# Shaping a minibinder for a GNAT family acetyltransferase

The target is a GNAT family N-acetyltransferase from Methanomicrobiales. Its binding site combines a helical surface with neighboring strands and loops.

Target sequence: MVLHIRTADTQDLPILLSLYRDMHDHDEAGEEELLKAWNEIMENPAIFPFILEVNSVPVSSCMFILIPNLSRGARPFGIIENVVTGKEFRNKGYGTALISHVLELAWKKNCYKVMLLSGRKSEAVFRFYEQAGFVRGEKEGFIAYPP

The starting binder is a helical protein of 73 residues: SKLFKLIILARYLRVLALASGDEELFKEFMKLFEEFKKYYKAGDEEKAAEKLKKMVELIGDEELMKEFEEIMR

Predicted starting complex, target first:
């Protein structure tokens, strides 16, 4: 079993979309809109789409966003979004390995914190993020949706 | 396009083939997958769909077969 973590390249859009089948209900965007968004992601040096592979097969992914900052000694911070592990590969430590890799990179980039919000609120999900190094309850999360 | 939806499904099926833990199944799947990619790159929708159908049949999932059929309608 060979485990490998890499950033996505321009050819990886179908891989990410295939993994996203297991993440949430299907908001079907058109091919054209998806390609446009993908090009913007690929051209943005602050966005790191990570892919974890098992025996060269992608099974988990997340998106790390590195945000420059003027406070806290001009240290950047990070945000993680779109954490997904294929249903058949959950509870095997792959998600933890991926998140730990991202945190290690963030610290090497001098981030003073990394944040995420979880829509899932089960004890297993809380334990997952806490085992990866996150602390729950440090701040209040506020979300606004379009009217 | 049908090809765009086919490649996404094919990639998903590859994850399922790996998850089976059956090395002979995965090897057979990967032979079909490489043929699928050949026709996909050539833009040959009909032959790509033929290979994908065999991949779905190899996995044996009725819901995924329905999805394939919906893509091809």
């Amino acid at each position: 079993m060979v485990l490998h973590i890499r950033t996505a390249d321009t050819q990886d859009l179908p891989i990410l979309l295939s993994l996203y089948r297991d993440m949430h209900d299907h908001d079907e965007a058109g091919e054209e809109e998806l390609l446009k968004a993908w090009n913007e992601i690929m051209e943005n040096p602050a966005i790191f789409p990570f892919i974890l592979e098992v025996n060269s097969v992608p099974v988990s992914s997340c998106m790390f966003i590195l945000i420059p900052n003027l406070s806290r000694g001009a240290r950047p911070f990070g945000i993680i979004e779109n954490v997904v592990t294929g249903k058949e590969f959950r509870n095997k430590g792959y998600g933890t390995a991926l998140i730990s890799h991202v945190l290690e990179l963030a610290w090497k980039k001098n981030c003073y914190k990394v944040m995420l919000l979880s829509g899932r609120k089960s004890e297993a999900v809380f334990r997952f993020y806490e085992q990866a190094g996150f602390v729950r309850g440090e701040k209040e999360g506020f979300i606004a949706y379009p009217p | 396009s049908k090809l765009f939806k086919l490649i996404i499904l094919a990639r998903y099926l590859r994850v399922l083939a790996l998850a089976s833990g059956d090395e002979e199944l995965f090897k057979e799947f990967m032979k079909l997958f490489e043929e699928f990619k050949k026709y996909y790159k050539a833009g040959d929708e009909e032959k790509a769909a033929e290979k994908l159908k065999k991949m779905v049949e190899l996995i044996g999932d009725e819901e995924l077969m329905k999805e394939f059929e919906e893509i091809m309608r």

All structures and outcomes here are computed predictions, not measurements. Each round makes one mutation in the best design so far and is compared with that design.

## 1. F4N

The binder's F4, in helix 1, lies against target L13, L17, E31 and L34. Can asparagine replace it?

The mutation is predicted to destabilize the complex severely and is dropped. No reliable pose emerges, probably because a small polar amide cannot cover the leucines as the ring does.

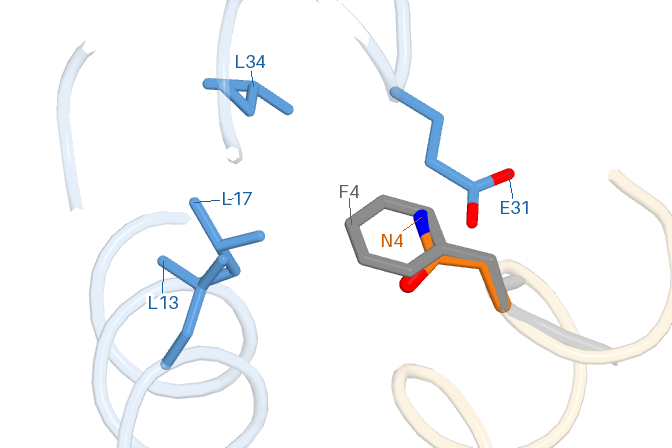
F4N is laid onto the earlier pose beside target L13, L17, E31 and L34, with the old side chain gray, the new one orange and target residues blue. In every panel, a dashed line is a polar contact in that particular model; only those that persist from model to model count as bonds in the text.

## 2. I7Y

Binder I7 rests on target P14. What happens with tyrosine here?

This variant is predicted to bind far worse and is set aside. Its placement on the target is uncertain, but the large ring may be hard to accommodate beside the proline.

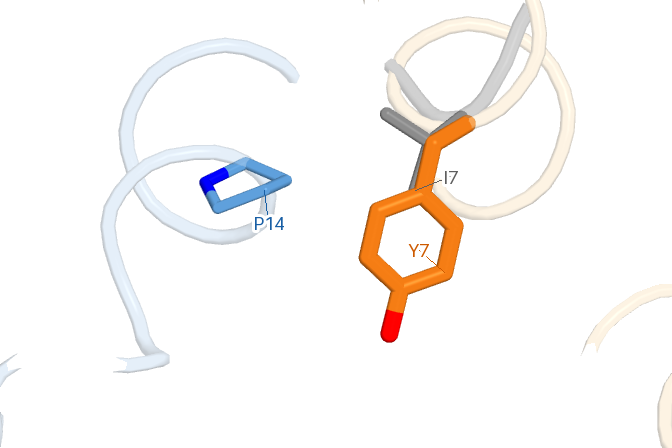
I7Y is shown with target P14.

## 3. V15M

In helix 1, binder V15 touches target F89. How does methionine fare?

The modelled interaction gets much stronger, and V15M is carried forward. M15 keeps F89 and also reaches target L19, V59 and G86, while binder Y12 gains packing against target D22. The long, flexible side chain probably fills a largely hydrophobic recess beyond valine's reach.

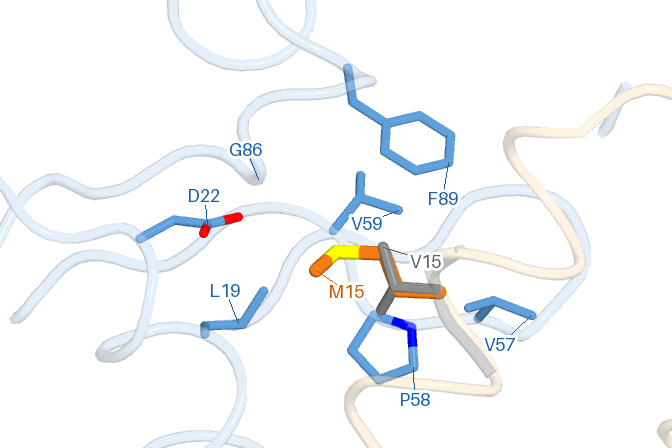
V15M is shown among target L19, D22, V57, P58, V59, G86 and F89.

## 4. R11Y

Binder R11 lies across target P14 and I15. What does tyrosine do in its place?

The change is computed to be favorable, so R11Y joins V15M in the best design so far. Y11 touches the same residues. An aromatic face likely suits these nonpolar partners better than charged arginine does.

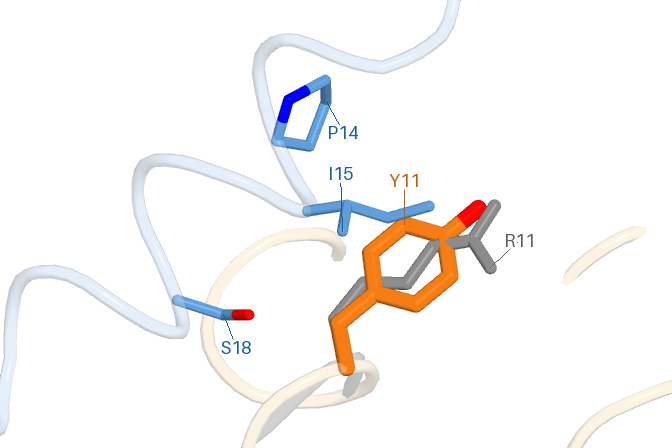
R11Y is shown beside target P14, I15 and S18.

## 5. A19G

Binder A19 sits against target E88 and F89. What follows from removing its methyl group?

Predicted binding hardly changes, and alanine stays. G19 only grazes those loop residues, suggesting that the methyl contributes little.

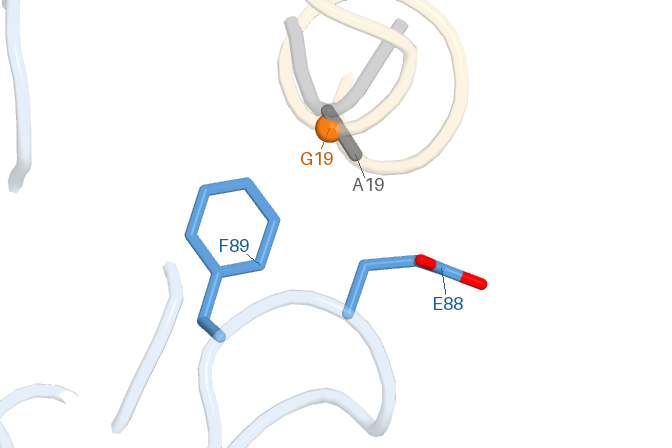
A19G is shown near target E88 and F89.

## 6. A19L

What if the binder's A19, next to target E88 and F89, becomes leucine?

The mutation is computed to be strongly unfavorable and is discarded. L19 touches the same residues, so the contacts alone do not explain the loss. Since glycine is tolerated, crowding against the loop is a plausible cause.

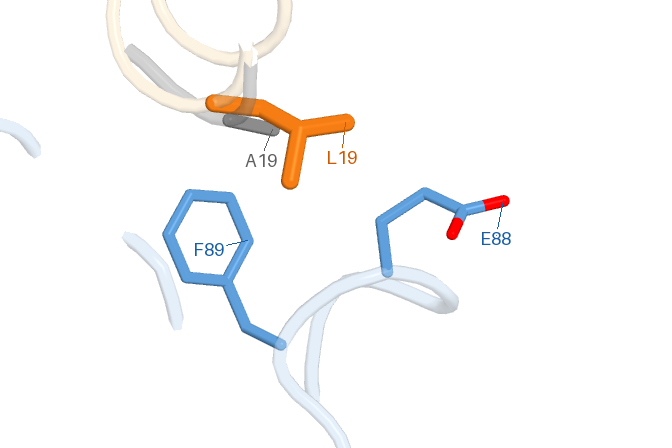
A19L is shown near target E88 and F89.

## 7. I7D

How does the complex respond when binder I7, on target P14, becomes aspartate?

The modelled interaction is about as strong as before, and isoleucine remains. D7 still meets P14. Given the tyrosine result, size may matter more here than hydrophobicity.

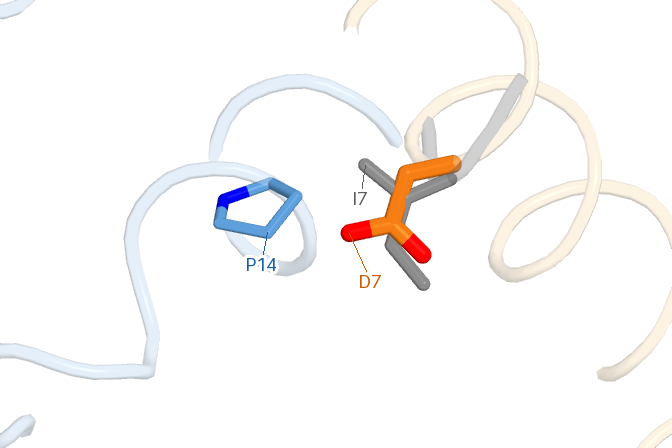
I7D is shown with target P14.

## 8. Y12F

Binder Y12 contacts target S18, R21 and D22, and hydrogen-bonds to D22. What does removing its hydroxyl do?

The variant is predicted to bind about equally well and is not adopted. F12 retains only the R21 contact, so the hydrogen bond appears dispensable.

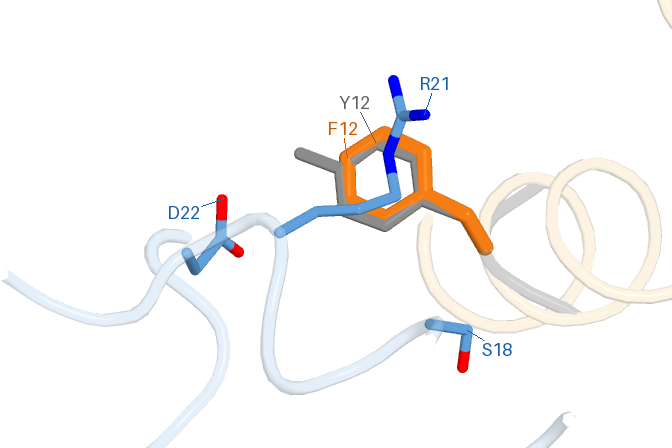
Y12F is shown with target S18, R21 and D22.

## 9. S1L

The binder's terminal S1 makes a backbone hydrogen bond to target E31. What is the effect of leucine?

The computed effect is neutral, and serine stays. L1 loses the bond and just brushes E31, which suggests that this loop contact carries little weight.

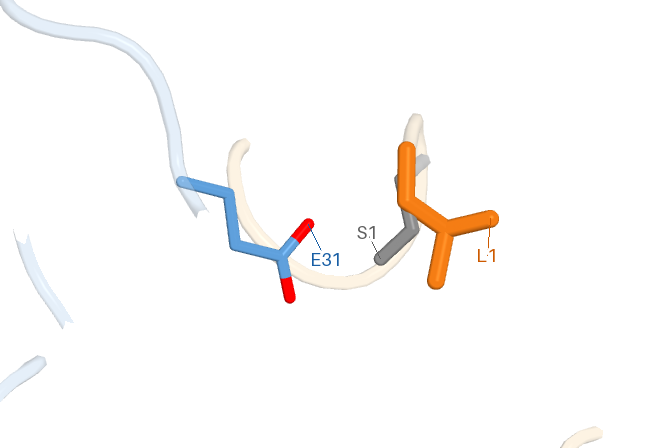
S1L is shown near target E31.

## 10. E67T

In helix 4, binder E67 forms a salt bridge with target R21. How does threonine compare?

Predicted stability holds steady, and glutamate is retained. Short, uncharged T67 scarcely reaches R21. The bridge may add little because water competes for both charges.

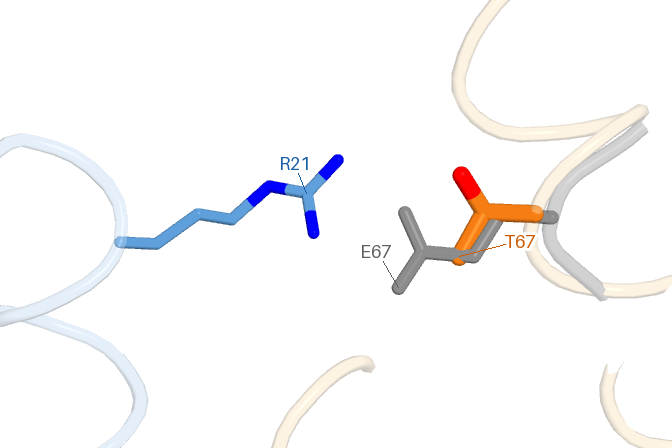
E67T is shown near target R21.

## 11. L18M

Binder L18 nestles against target V54, V57 and F89. What does methionine make of this patch?

The modelled interaction stays level, so leucine remains. M18 has the same partners and probably supplies similar hydrophobic cover.

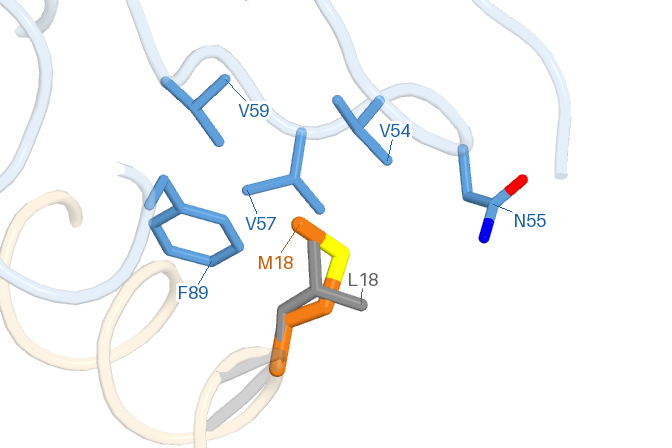
L18M is shown among target V54, N55, V57, V59 and F89.

## 12. S1A

What happens if binder S1, whose backbone bonds to target E31, becomes alanine?

Predicted binding is essentially unchanged, and the mutation is not kept. A1 preserves the backbone hydrogen bond, which needs no side-chain hydroxyl.

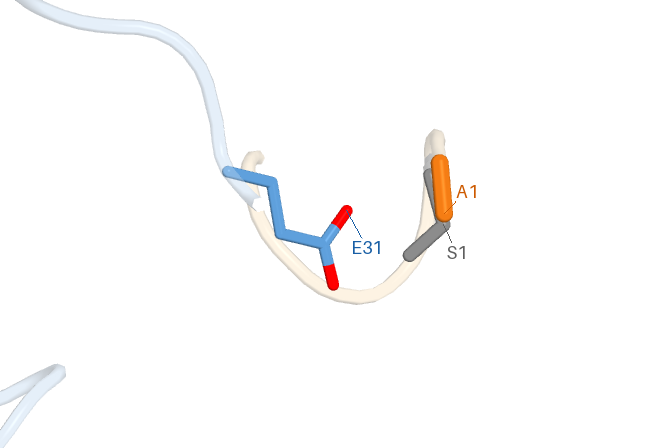
S1A is shown near target E31.

## 13. I7N

Can asparagine stand in for binder I7 against target P14?

The swap is computed to make little difference, and isoleucine stays. N7 maintains the contact. Like aspartate, it is compact, which fits the idea that this position limits bulk but accepts polarity.

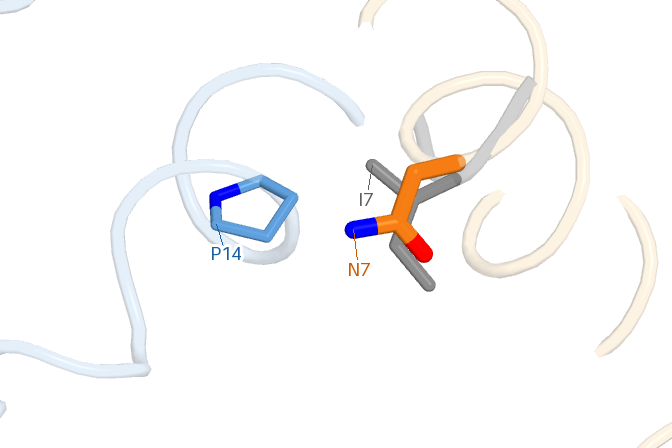
I7N is shown with target P14.

## 14. F26M

From helix 2, binder F26 leans on target V57. What does methionine change?

The complex is predicted to be about as stable, and phenylalanine is kept. M26 makes only glancing contact with V57. Binder R14 and L18 also touch that valine in the parent design, perhaps making the ring's contact redundant.

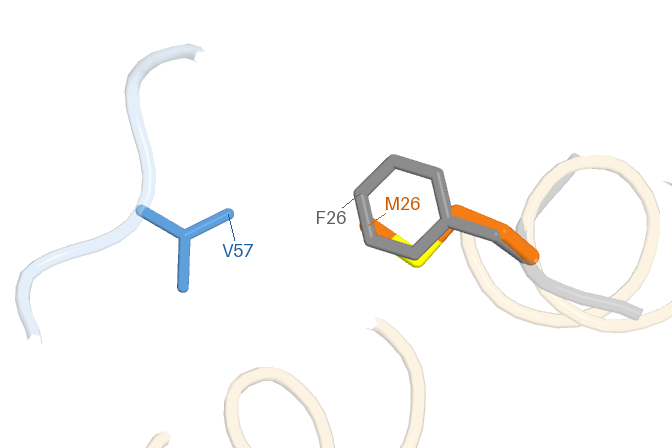
F26M is shown near target V57.

## 15. I59V

Binder I59, in helix 3, has no consistent contact with the target. Does shortening it to valine matter?

The modelled interaction is much the same, and I59 remains. The new valine also lacks a steady target contact, so this small trim probably leaves the interface undisturbed.

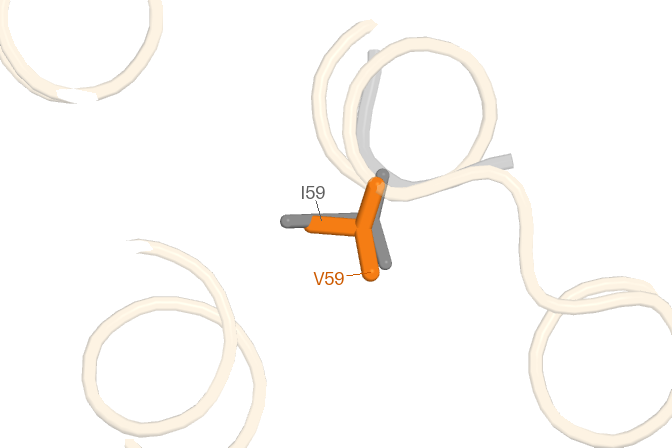
I59V is shown with no target residue close enough to draw.

## 16. E67L

What if leucine replaces binder E67, the salt-bridge partner of target R21?

No clear change in binding is predicted, and glutamate stays. L67 makes little contact with R21. As with threonine, the bridge seems expendable.

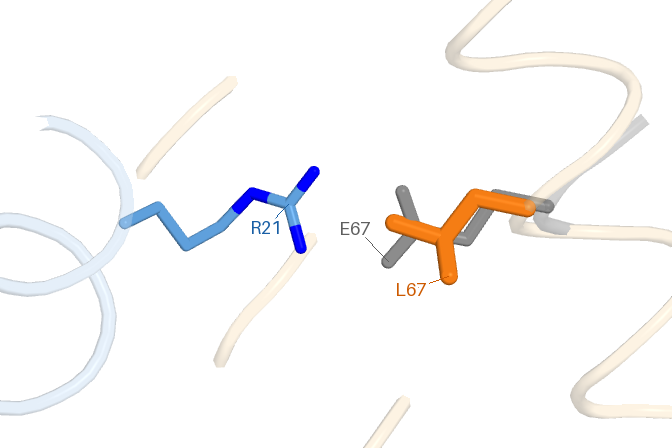
E67L is shown near target R21.

## 17. S1N

How does asparagine fare in place of binder S1, with its backbone bond to target E31?

The computed outcome is about even, and serine is retained. N1 rests against E31 without the hydrogen bond. Together with leucine and alanine, this points to a permissive terminus.

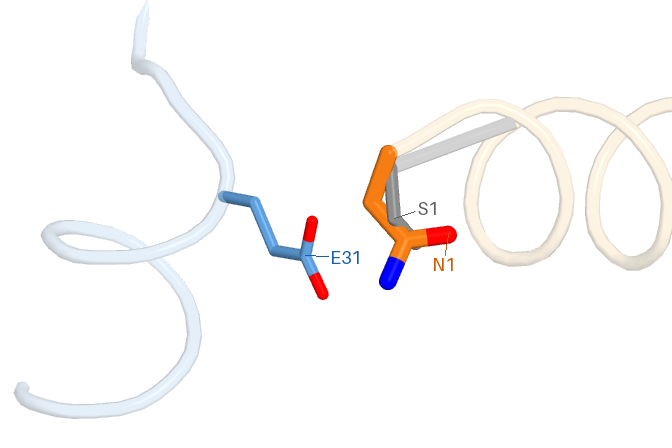
S1N is shown near target E31.

## The resulting design

The best design overall carries V15M and R11Y. It has a confidently modelled interface and is predicted to bind far better than the starting binder.

Final sequence: SKLFKLIILAYYLRMLALASGDEELFKEFMKLFEEFKKYYKAGDEEKAAEKLKKMVELIGDEELMKEFEEIMR

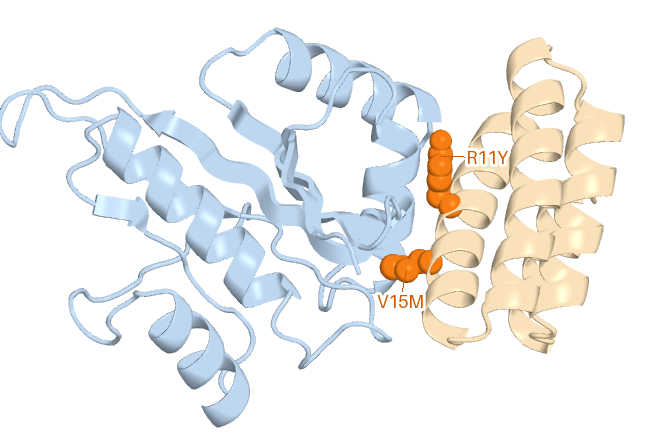
The final complex is shown with the target pale blue, the binder pale orange and the side chains that differ from the start as orange spheres.

## What this target wants from a binder

The predictions favor a helix that presents well-fitted nonpolar surfaces. Binder position 4 appears to need a large hydrophobic group, such as phenylalanine, over target L13, L17 and L34. Position 15 favors methionine's reach toward target L19, V59, G86 and F89, and position 11 prefers tyrosine to arginine over target P14 and I15. Leucine and methionine serve equally at position 18, against target V54, V57 and F89. Binder I8 and R14 also contact the target but are untested.

The polar contacts of binder positions 1, 12 and 67 can each be lost with little predicted cost, although their combined loss is untested. Position 7 accepts compact side chains, polar or not, and position 19 accepts alanine or glycine. The predictions argue against a small polar residue at position 4, a bulky ring at 7 and a side chain as large as leucine at 19.